The starting design is a 63-residue minibinder that rests a helix, the loop after it and the edge of a β-sheet against a patch of loops on its target. That target is an Actinomycetes bacterium protein annotated as containing the N-terminal domain of the thiol:disulfide interchange protein DsbD. All structures and outcomes here are model predictions, with no experimental test behind them.

The target sequence: MTVRVGEWLGVEALVEPRAIRPGALATLEVVLRIPPGGHIQSDEPAEPFLVPTQVRIEEAADLVFCPPGYPPAEVETFAWSPVELRVFRGTVRVEVLFAALSDAAPGPRRIRGRVRYQGCTEALCLPPAERAFETEMTVMAAEEG

The starting binder: MDLLEVVREAKKYFSDEPFLIFYKDPEGRRVRAEAIFEGDELIVFKIDDGKPVKKYVISLDEN

Backbone model:
Amino acid sequence: MTVRVGEWLGVEALVEPRAIRPGALATLEVVLRIPPGGHIQSDEPAEPFLVPTQVRIEEAADLVFCPPGYPPAEVETFAWSPVELRVFRGTVRVEVLFAALSDAAPGPRRIRGRVRYQGCTEALCLPPAERAFETEMTVMAAEEG
Amino acid sequence: MDLLEVVREAKKYFSDEPFLIFYKDPEGRRVRAEAIFEGDELIVFKIDDGKPVKKYVISLDEN
């Protein structure tokens, strides 16, 4: 055994800008790195037995997040599927716009979340798995003049 | 891929949970199955109409 299923997908989270004032906007970028020869399902898979890729935010005090923005899926037919599938391959960037609450106190904020996915190759689909991510950002002091 | 080719591919991964495999049987038919590693074996349940209908036991040492 050379690959653990729960470690198959690479996940990294980045925030830009890394510091914002209360009421301001930032973007959380969740970067998914899929092994060569593999894929994951899009956020809307074609078959009901396949598990969609879903990014969820679990911890983010004083931050409000929009629904995740998924890139367009690639359409592909695999030998085992009678229908075209909607998949992600390679490096996938899921962008999540967010704002700090207008009354947020200054200080660091931890953003934690999870990516649920089902990795597949030409011949198999691994069990659904989750990969945690975390990153940090700073709420700055409210504006100055 | 036939079943043995799929088994070789599956050996690259570790999981204690069932996973899906897809292969062509000797008649060329597409087969979906649920598989699980158990020791040195892969236990395969052929799926028909969403239900397991047949069980195979495949030694991982043969590949």

The binder's Lys12 and Phe14 form backbone hydrogen bonds near the target's N-terminus, at Val3 and Val5. Its first strand runs alongside the target's Ala123 to Pro127, while its second reaches Phe49, Ala79 and Trp80. Each round mutates the best design so far, which we call the template, and is compared with it.

We begin with L20F. The binder's Leu20, on the first strand, packs against the target's Phe49 and Cys125 and shares a backbone hydrogen bond with the latter. Would phenylalanine give a firmer predicted hold? No, about as firm as before, so the template stays. Phe20 keeps the same contacts, but the binder's Phe22 loses touch with Phe49, so the larger ring may simply trade one piece of packing for another.

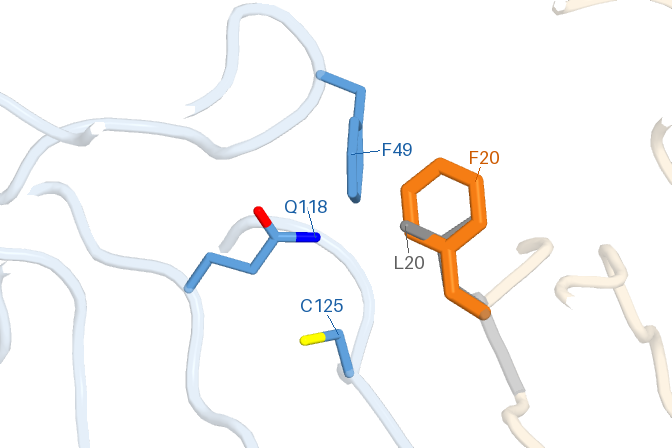
L20F beside the target's Phe49, Gln118 and Cys125, with the old side chain in gray, the new one in orange and target residues in blue. The close-ups each come from a single predicted structure, whose polar contacts are dashed; a bond that most other predictions lack is treated as absent in the text.

E9D and K12P arrive together in the binder's helix, where Glu9 grazes the target's Leu124 and Lys12 bonds through its backbone to Val3. Does predicted binding rise, fall or stay level? It falls, and the model no longer places the binder with confidence. Proline lacks a backbone NH and aspartate is a poor helix former, so either could be responsible.

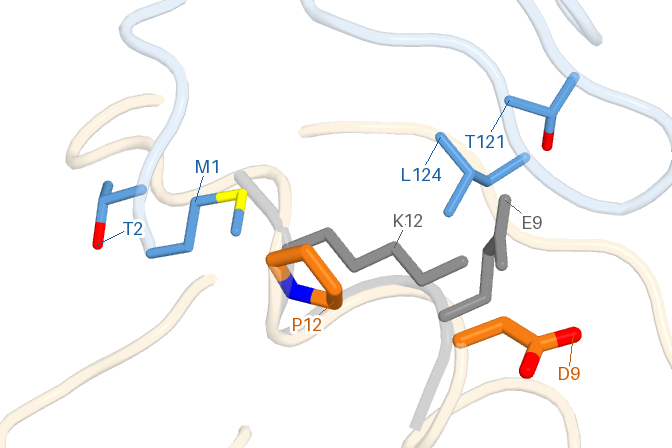
K12P and E9D, with the target's Met1, Thr2, Thr121 and Leu124.

V6Y changes a helix residue that sits against the target's Ala123. Is predicted binding diminished? Yes, and no reliable pose emerges. Tyrosine is much longer than valine and may not fit between the helix and the target loop.

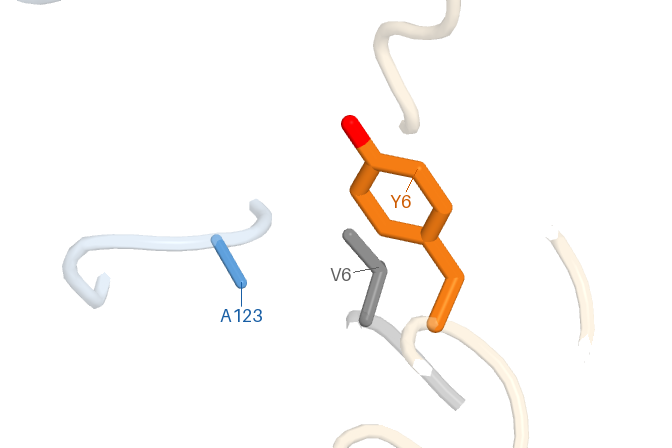
V6Y next to the target's Ala123.

The next round pairs A10L with F22E. Ala10, in the helix, only brushes the target's Leu124. Phe22, on the first strand, touches the target's Phe49, Trp80, Ala123, Leu124 and Cys125, with a backbone hydrogen bond to Ala123. Does the pair cost us any predicted binding? Yes, a great deal, and the docking becomes uncertain. A carboxylate among those nonpolar groups is a likely culprit, though crowding by Leu10 could contribute.

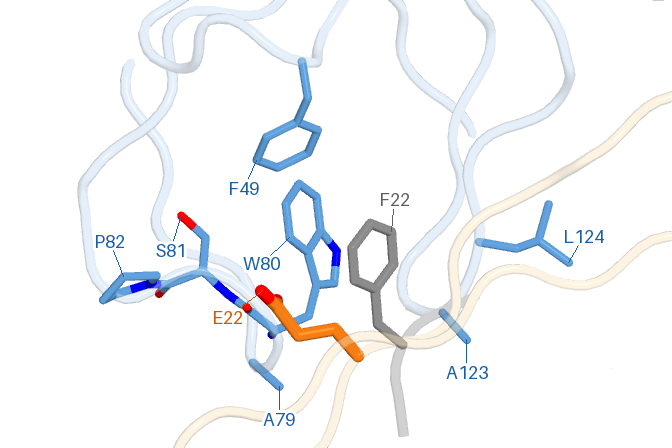
F22E laid onto the earlier design's pose, near the target's Phe49, Trp80, Ala123 and Leu124.

F22V puts a small hydrophobic residue in place of the same ring, between the target's Trp80 and its Ala123 to Cys125 stretch. Would you expect this to destabilise the complex? Yes, the complex is likely destabilised, and its arrangement is left in doubt. Valine suits a strand but probably cannot reach across the space that phenylalanine fills.

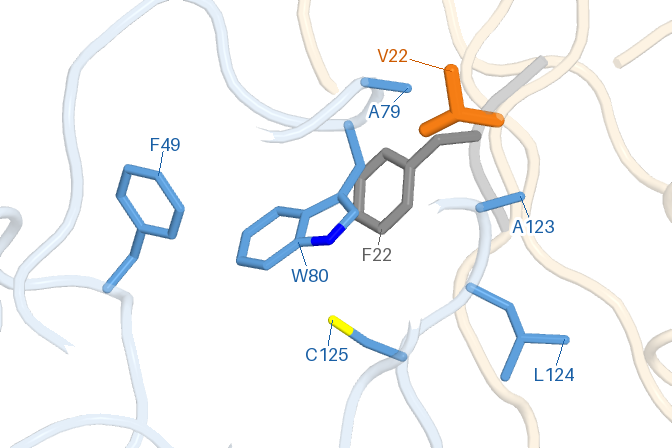
F22V among the target's Phe49, Trp80, Ala123, Leu124 and Cys125.

Now F22V is combined with F19I, which replaces a first-strand ring lying on the target's Leu126 and Pro127. Would this binder be predicted to hold on more firmly than the template? No, less firmly, again without a dependable pose. F22V already loses ground alone, so we learn little about isoleucine except that it brings no rescue.

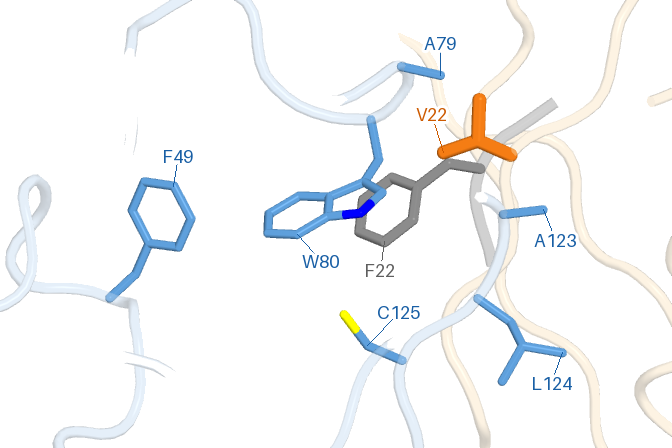
F22V from the double mutant, with the target's Phe49, Trp80 and Ala123 to Cys125.

V6Y and F19W enlarge two binder residues, one touching the target's Ala123 and the other its Leu126 and Pro127. Should we class predicted binding as increased, decreased or unchanged? Sharply decreased, with no trustworthy placement. The drop exceeds that of V6Y alone, which suggests that tryptophan adds trouble of its own, perhaps through its bulk.

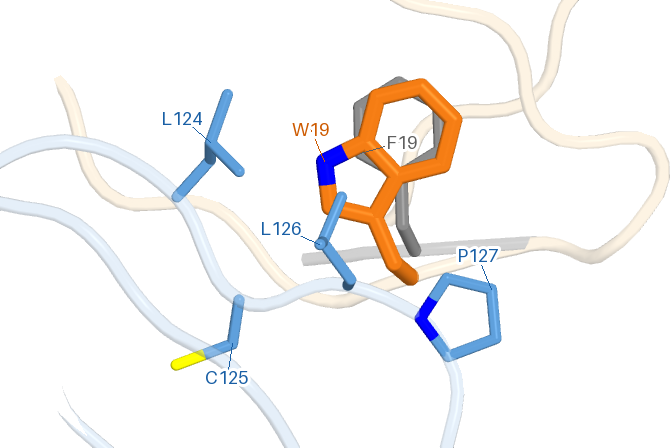
F19W overlaid on the earlier design's pose, beside the target's Leu124 to Pro127.

F22R brings a positive charge to the position that packs against the target's Phe49, Trp80 and Leu124. Is modelled binding weaker in this variant? Yes, much weaker, and the model cannot settle on a pose. Arginine can stack on aromatic rings, but here the cost of shielding its charge from water probably dominates.

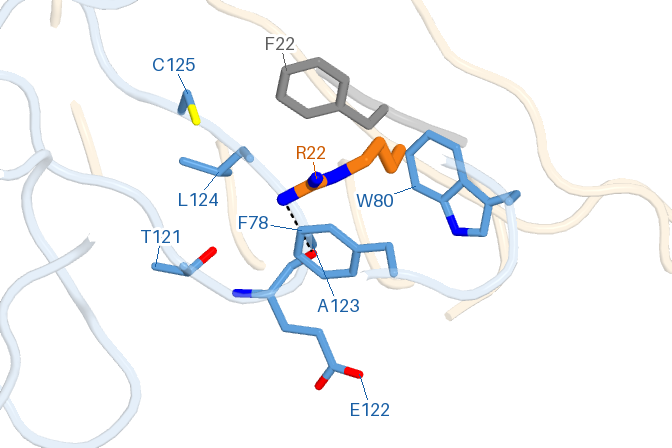
F22R with the target's Phe78, Trp80 and Thr121 to Cys125.

F19R makes the same swap at the ring covering the target's Leu126 and Pro127. Is there a price in predicted binding? Yes, a heavy one, and the binder's position becomes unclear. Leucine and proline side chains offer a charge nothing to pair with, so this surface seems to need a nonpolar partner of about phenylalanine's shape.

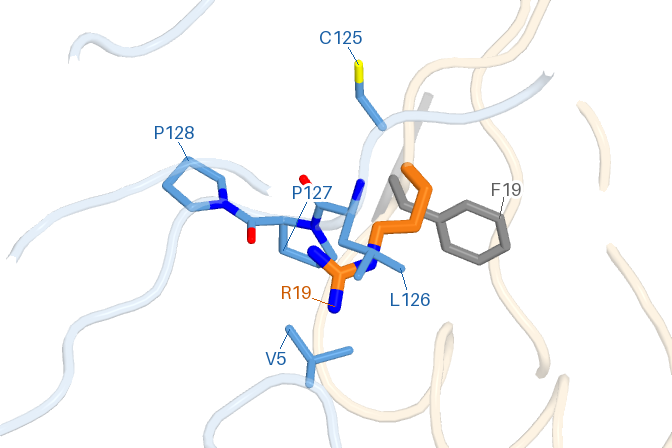
F19R placed on the earlier design's pose, near the target's Val5, Leu126 and Pro127.

Y13M alters the loop after the binder's helix, where Tyr13 nestles against the target's Val3, Trp8, Leu124 and Leu126. Should we expect a less stable complex? Yes, stability is predicted to drop, and no convincing pose remains. Methionine is hydrophobic, but its flexible chain may be a poor substitute for a broad ring that bridges two target segments.

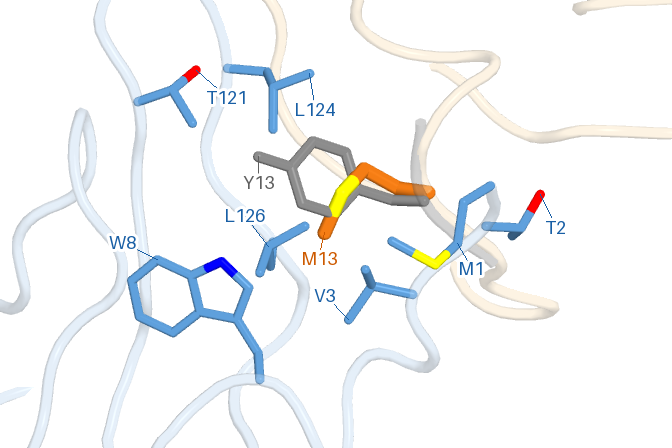
Y13M with the target's Val3, Trp8, Leu124 and Leu126.

F14E comes next, together with F37Y. The binder's loop residue Phe14 leans on the target's Arg4 and makes backbone hydrogen bonds to Val3 and Val5. Phe37, on the second strand, has no lasting contact with the target. Would the pair tighten the predicted grip? No, it is about the same, and neither mutation is kept. Glu14 preserves the old contacts and adds a salt bridge to Arg4, while Tyr37 stays out of the interface. The new charge pair looks favorable, yet the combination shows no net gain.

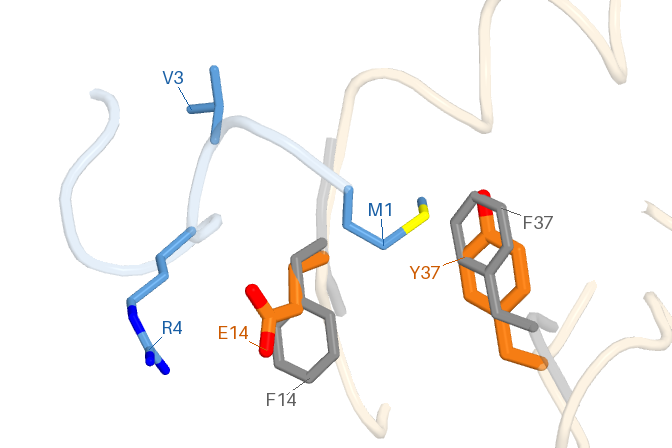
The F14E and F37Y variant, with the target's Met1, Val3 and Arg4.

P18I is paired with F37L. Pro18, in the loop just before the binder's first strand, skims the target's Pro127, and Phe37 makes no steady contact. Is predicted binding up, down or unchanged? Down, with the pose unresolved. Such sparse contacts do not explain the loss, though either mutation might disturb the binder's own shape.

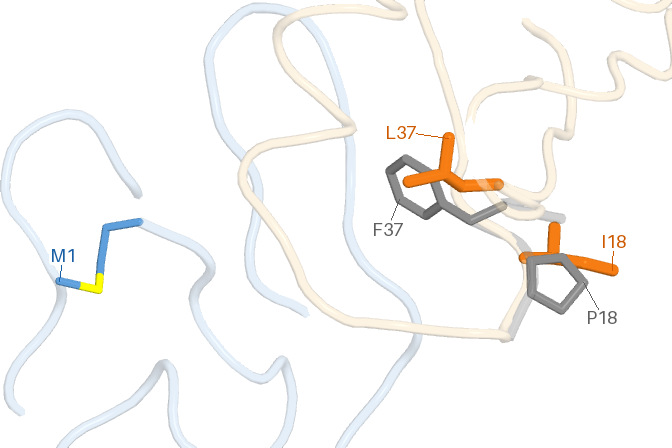
The P18I and F37L variant, with the target's Met1.

E17M replaces a binder loop residue that rests on the target's Pro127. Does predicted binding suffer? Yes, severely, and the model has no confident placement to offer. That is surprising, since methionine should suit a proline surface. Glutamate may help to shape or solvate the loop, but the contacts alone cannot tell us.

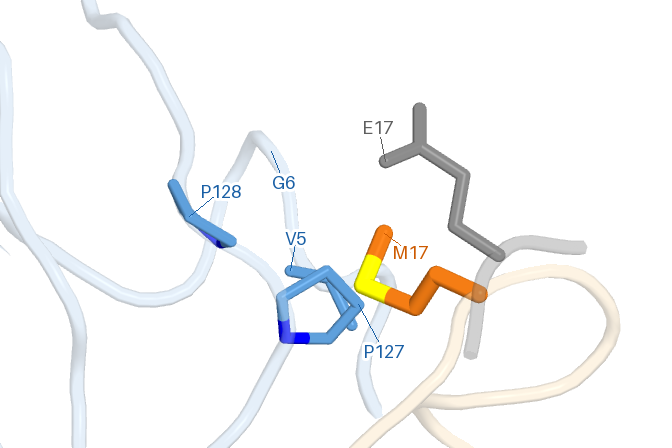
E17M superimposed on the earlier design's pose, near the target's Val5 and Pro127.

E9Q removes the charge from the helix residue that just reaches the target's Leu124. Does it cost anything in predicted binding? Yes, binding is predicted to weaken. Gln9 makes only glancing contact with the target's Thr121, Ala123 and Leu124, which leaves the loss unexplained. Glutamate's charge may matter within the binder itself.

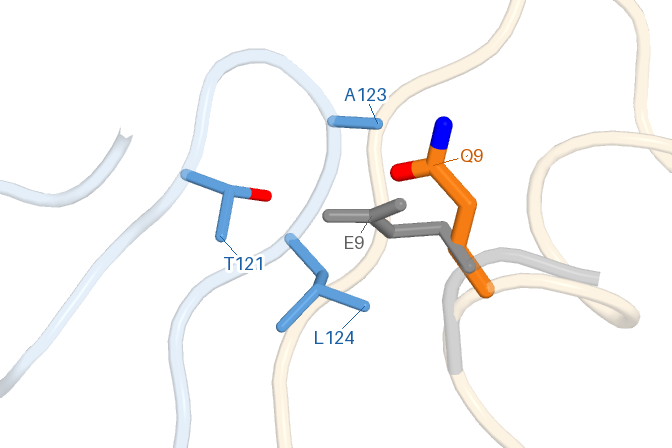
E9Q near the target's Thr121, Ala123 and Leu124.

F14E now appears alone, replacing the ring that lies against the target's Arg4. Would you expect it to destabilise the complex? No, the complex is likely stabilised, and this variant becomes the template. Glu14 retains the backbone bonds to Val3 and Val5 and the packing on Arg4, and it again forms the salt bridge. That pairing probably explains the gain, even though the binder's Ser15 loosens its contact with Pro127. F37Y may have masked the benefit earlier, for reasons the contacts do not reveal.

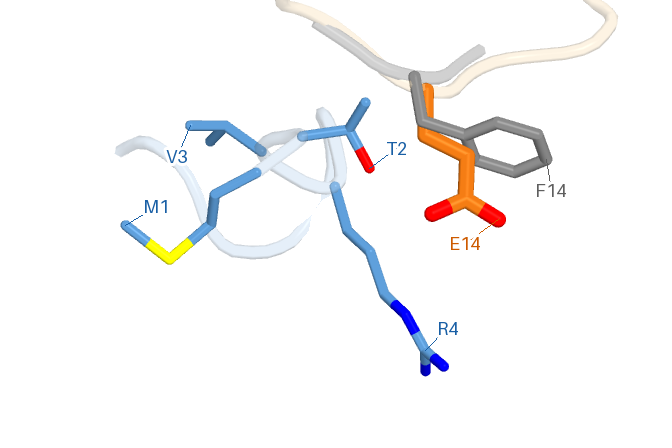
F14E with the target's Met1, Thr2, Val3 and Arg4.

On the new template, F22K replaces a ring that still packs against the target's Phe49, Trp80, Ala123 and Leu124. Would lysine give a firmer modelled hold? No, a far weaker one, with no credible pose. Every charged replacement here has accompanied a large predicted loss, and valine a more moderate one, suggesting that the site needs both nonpolar character and size.

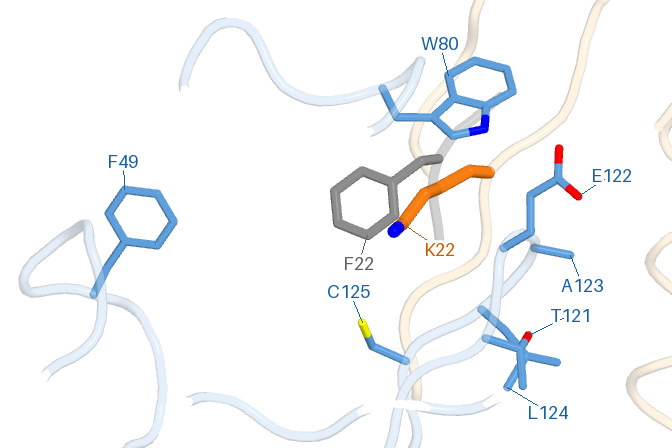
F22K among the target's Phe49, Trp80 and Thr121 to Cys125.

L20F returns alongside R30P. The binder's Leu20 still touches the target's Phe49 and Cys125, while Arg30, on the second strand, hydrogen-bonds to the backbone of the target's Ala79. Is predicted binding increased, decreased or unchanged? Increased, and both mutations join the template. Phe20 keeps leucine's packing and backbone bond, and Pro30 packs against Ala79 in place of the hydrogen bond. A compact, rigid residue may suit that spot. However, R30P is never tried alone and L20F was neutral only on an earlier template, so the credit belongs to the pair.

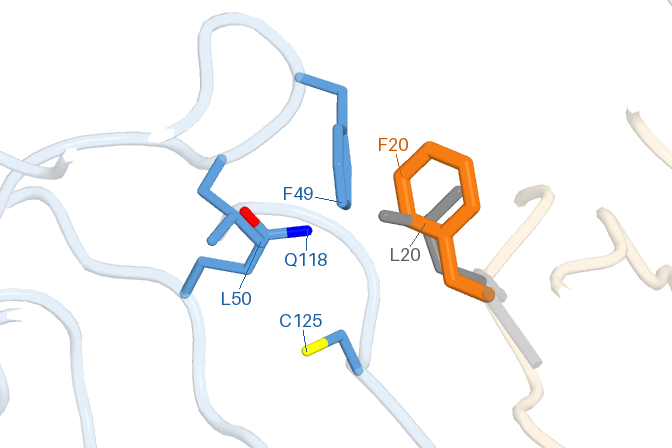
L20F from the double mutant, with the target's Phe49, Leu50, Gln118 and Cys125.

S15I changes a binder loop residue that by now makes only faint contact with the target's Val5 and Pro127. Is predicted binding diminished? No, it is enhanced, and the mutation is carried forward. Ile15 packs against the target's Leu126 and Pro127, probably covering nonpolar surface that the small, polar serine left exposed.

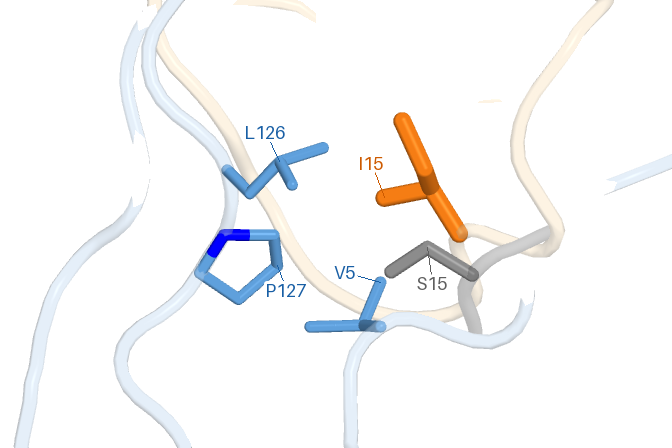
S15I beside the target's Val5, Leu126 and Pro127.

S59N and N63Q fall in the binder's fourth strand and at its C-terminus, neither of which residues keeps any contact with the target. Do they cost us predicted binding? No, it holds about level, and the template is unchanged. The new residues also stay clear of the target, as we might expect of mild polar swaps outside the interface.

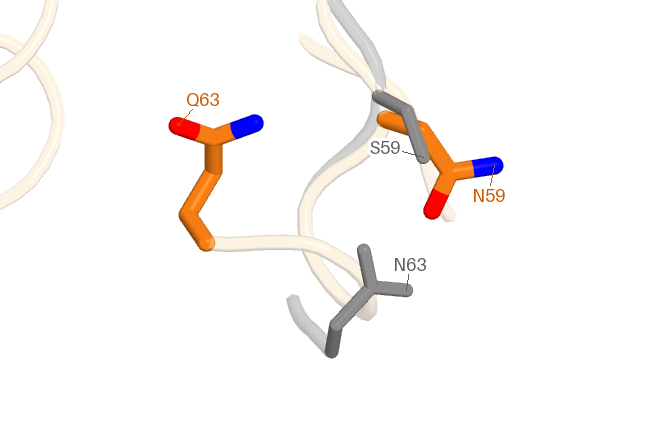
S59N and N63Q, with no target residue close enough to be drawn.

The best design overall therefore carries F14E, S15I, L20F and R30P. It is predicted to bind far better than the starting design, and its interface is modelled with confidence.

Its sequence: MDLLEVVREAKKYEIDEPFFIFYKDPEGRPVRAEAIFEGDELIVFKIDDGKPVKKYVISLDEN

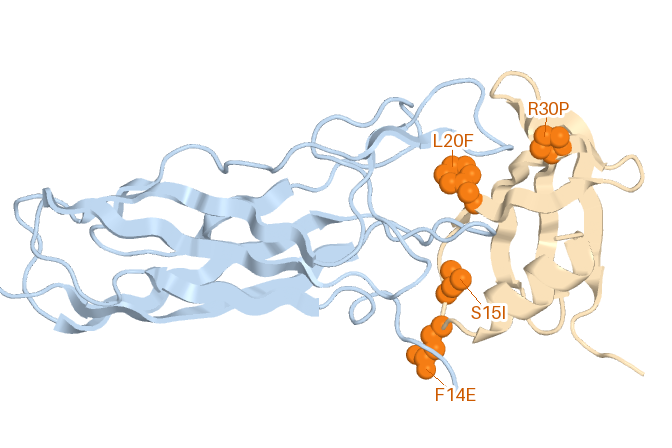
The whole final complex, with the target in pale blue, the binder in pale orange and the side chains that differ from the start as orange spheres.

So what does this target want? The predictions favor a binder that makes backbone hydrogen bonds to two target segments, from positions 12 and 14 to Val3, and from positions 20 and 22 to Cys125 and Ala123. Between and around these bonds they favor aromatic rings: the binder's Tyr13 against Val3, Leu124 and Leu126, its Phe19 against Leu126 and Pro127, and its Phe22 against Trp80 and Ala123 to Cys125. They also favor glutamate at 14 to pair with the target's Arg4, and a hydrophobic residue such as isoleucine at 15. Position 20 accepts leucine or phenylalanine against Phe49, with phenylalanine favored in company with proline at 30.

The predictions argue against charge at binder positions 19 and 22, against giving up the rings at 13 and 22, and against a bulky residue at 6. They also favor keeping Glu9 and Glu17, despite their modest contacts, and suggest caution with proline at 12 or changes at 18 and 37, whose effects were never seen in isolation.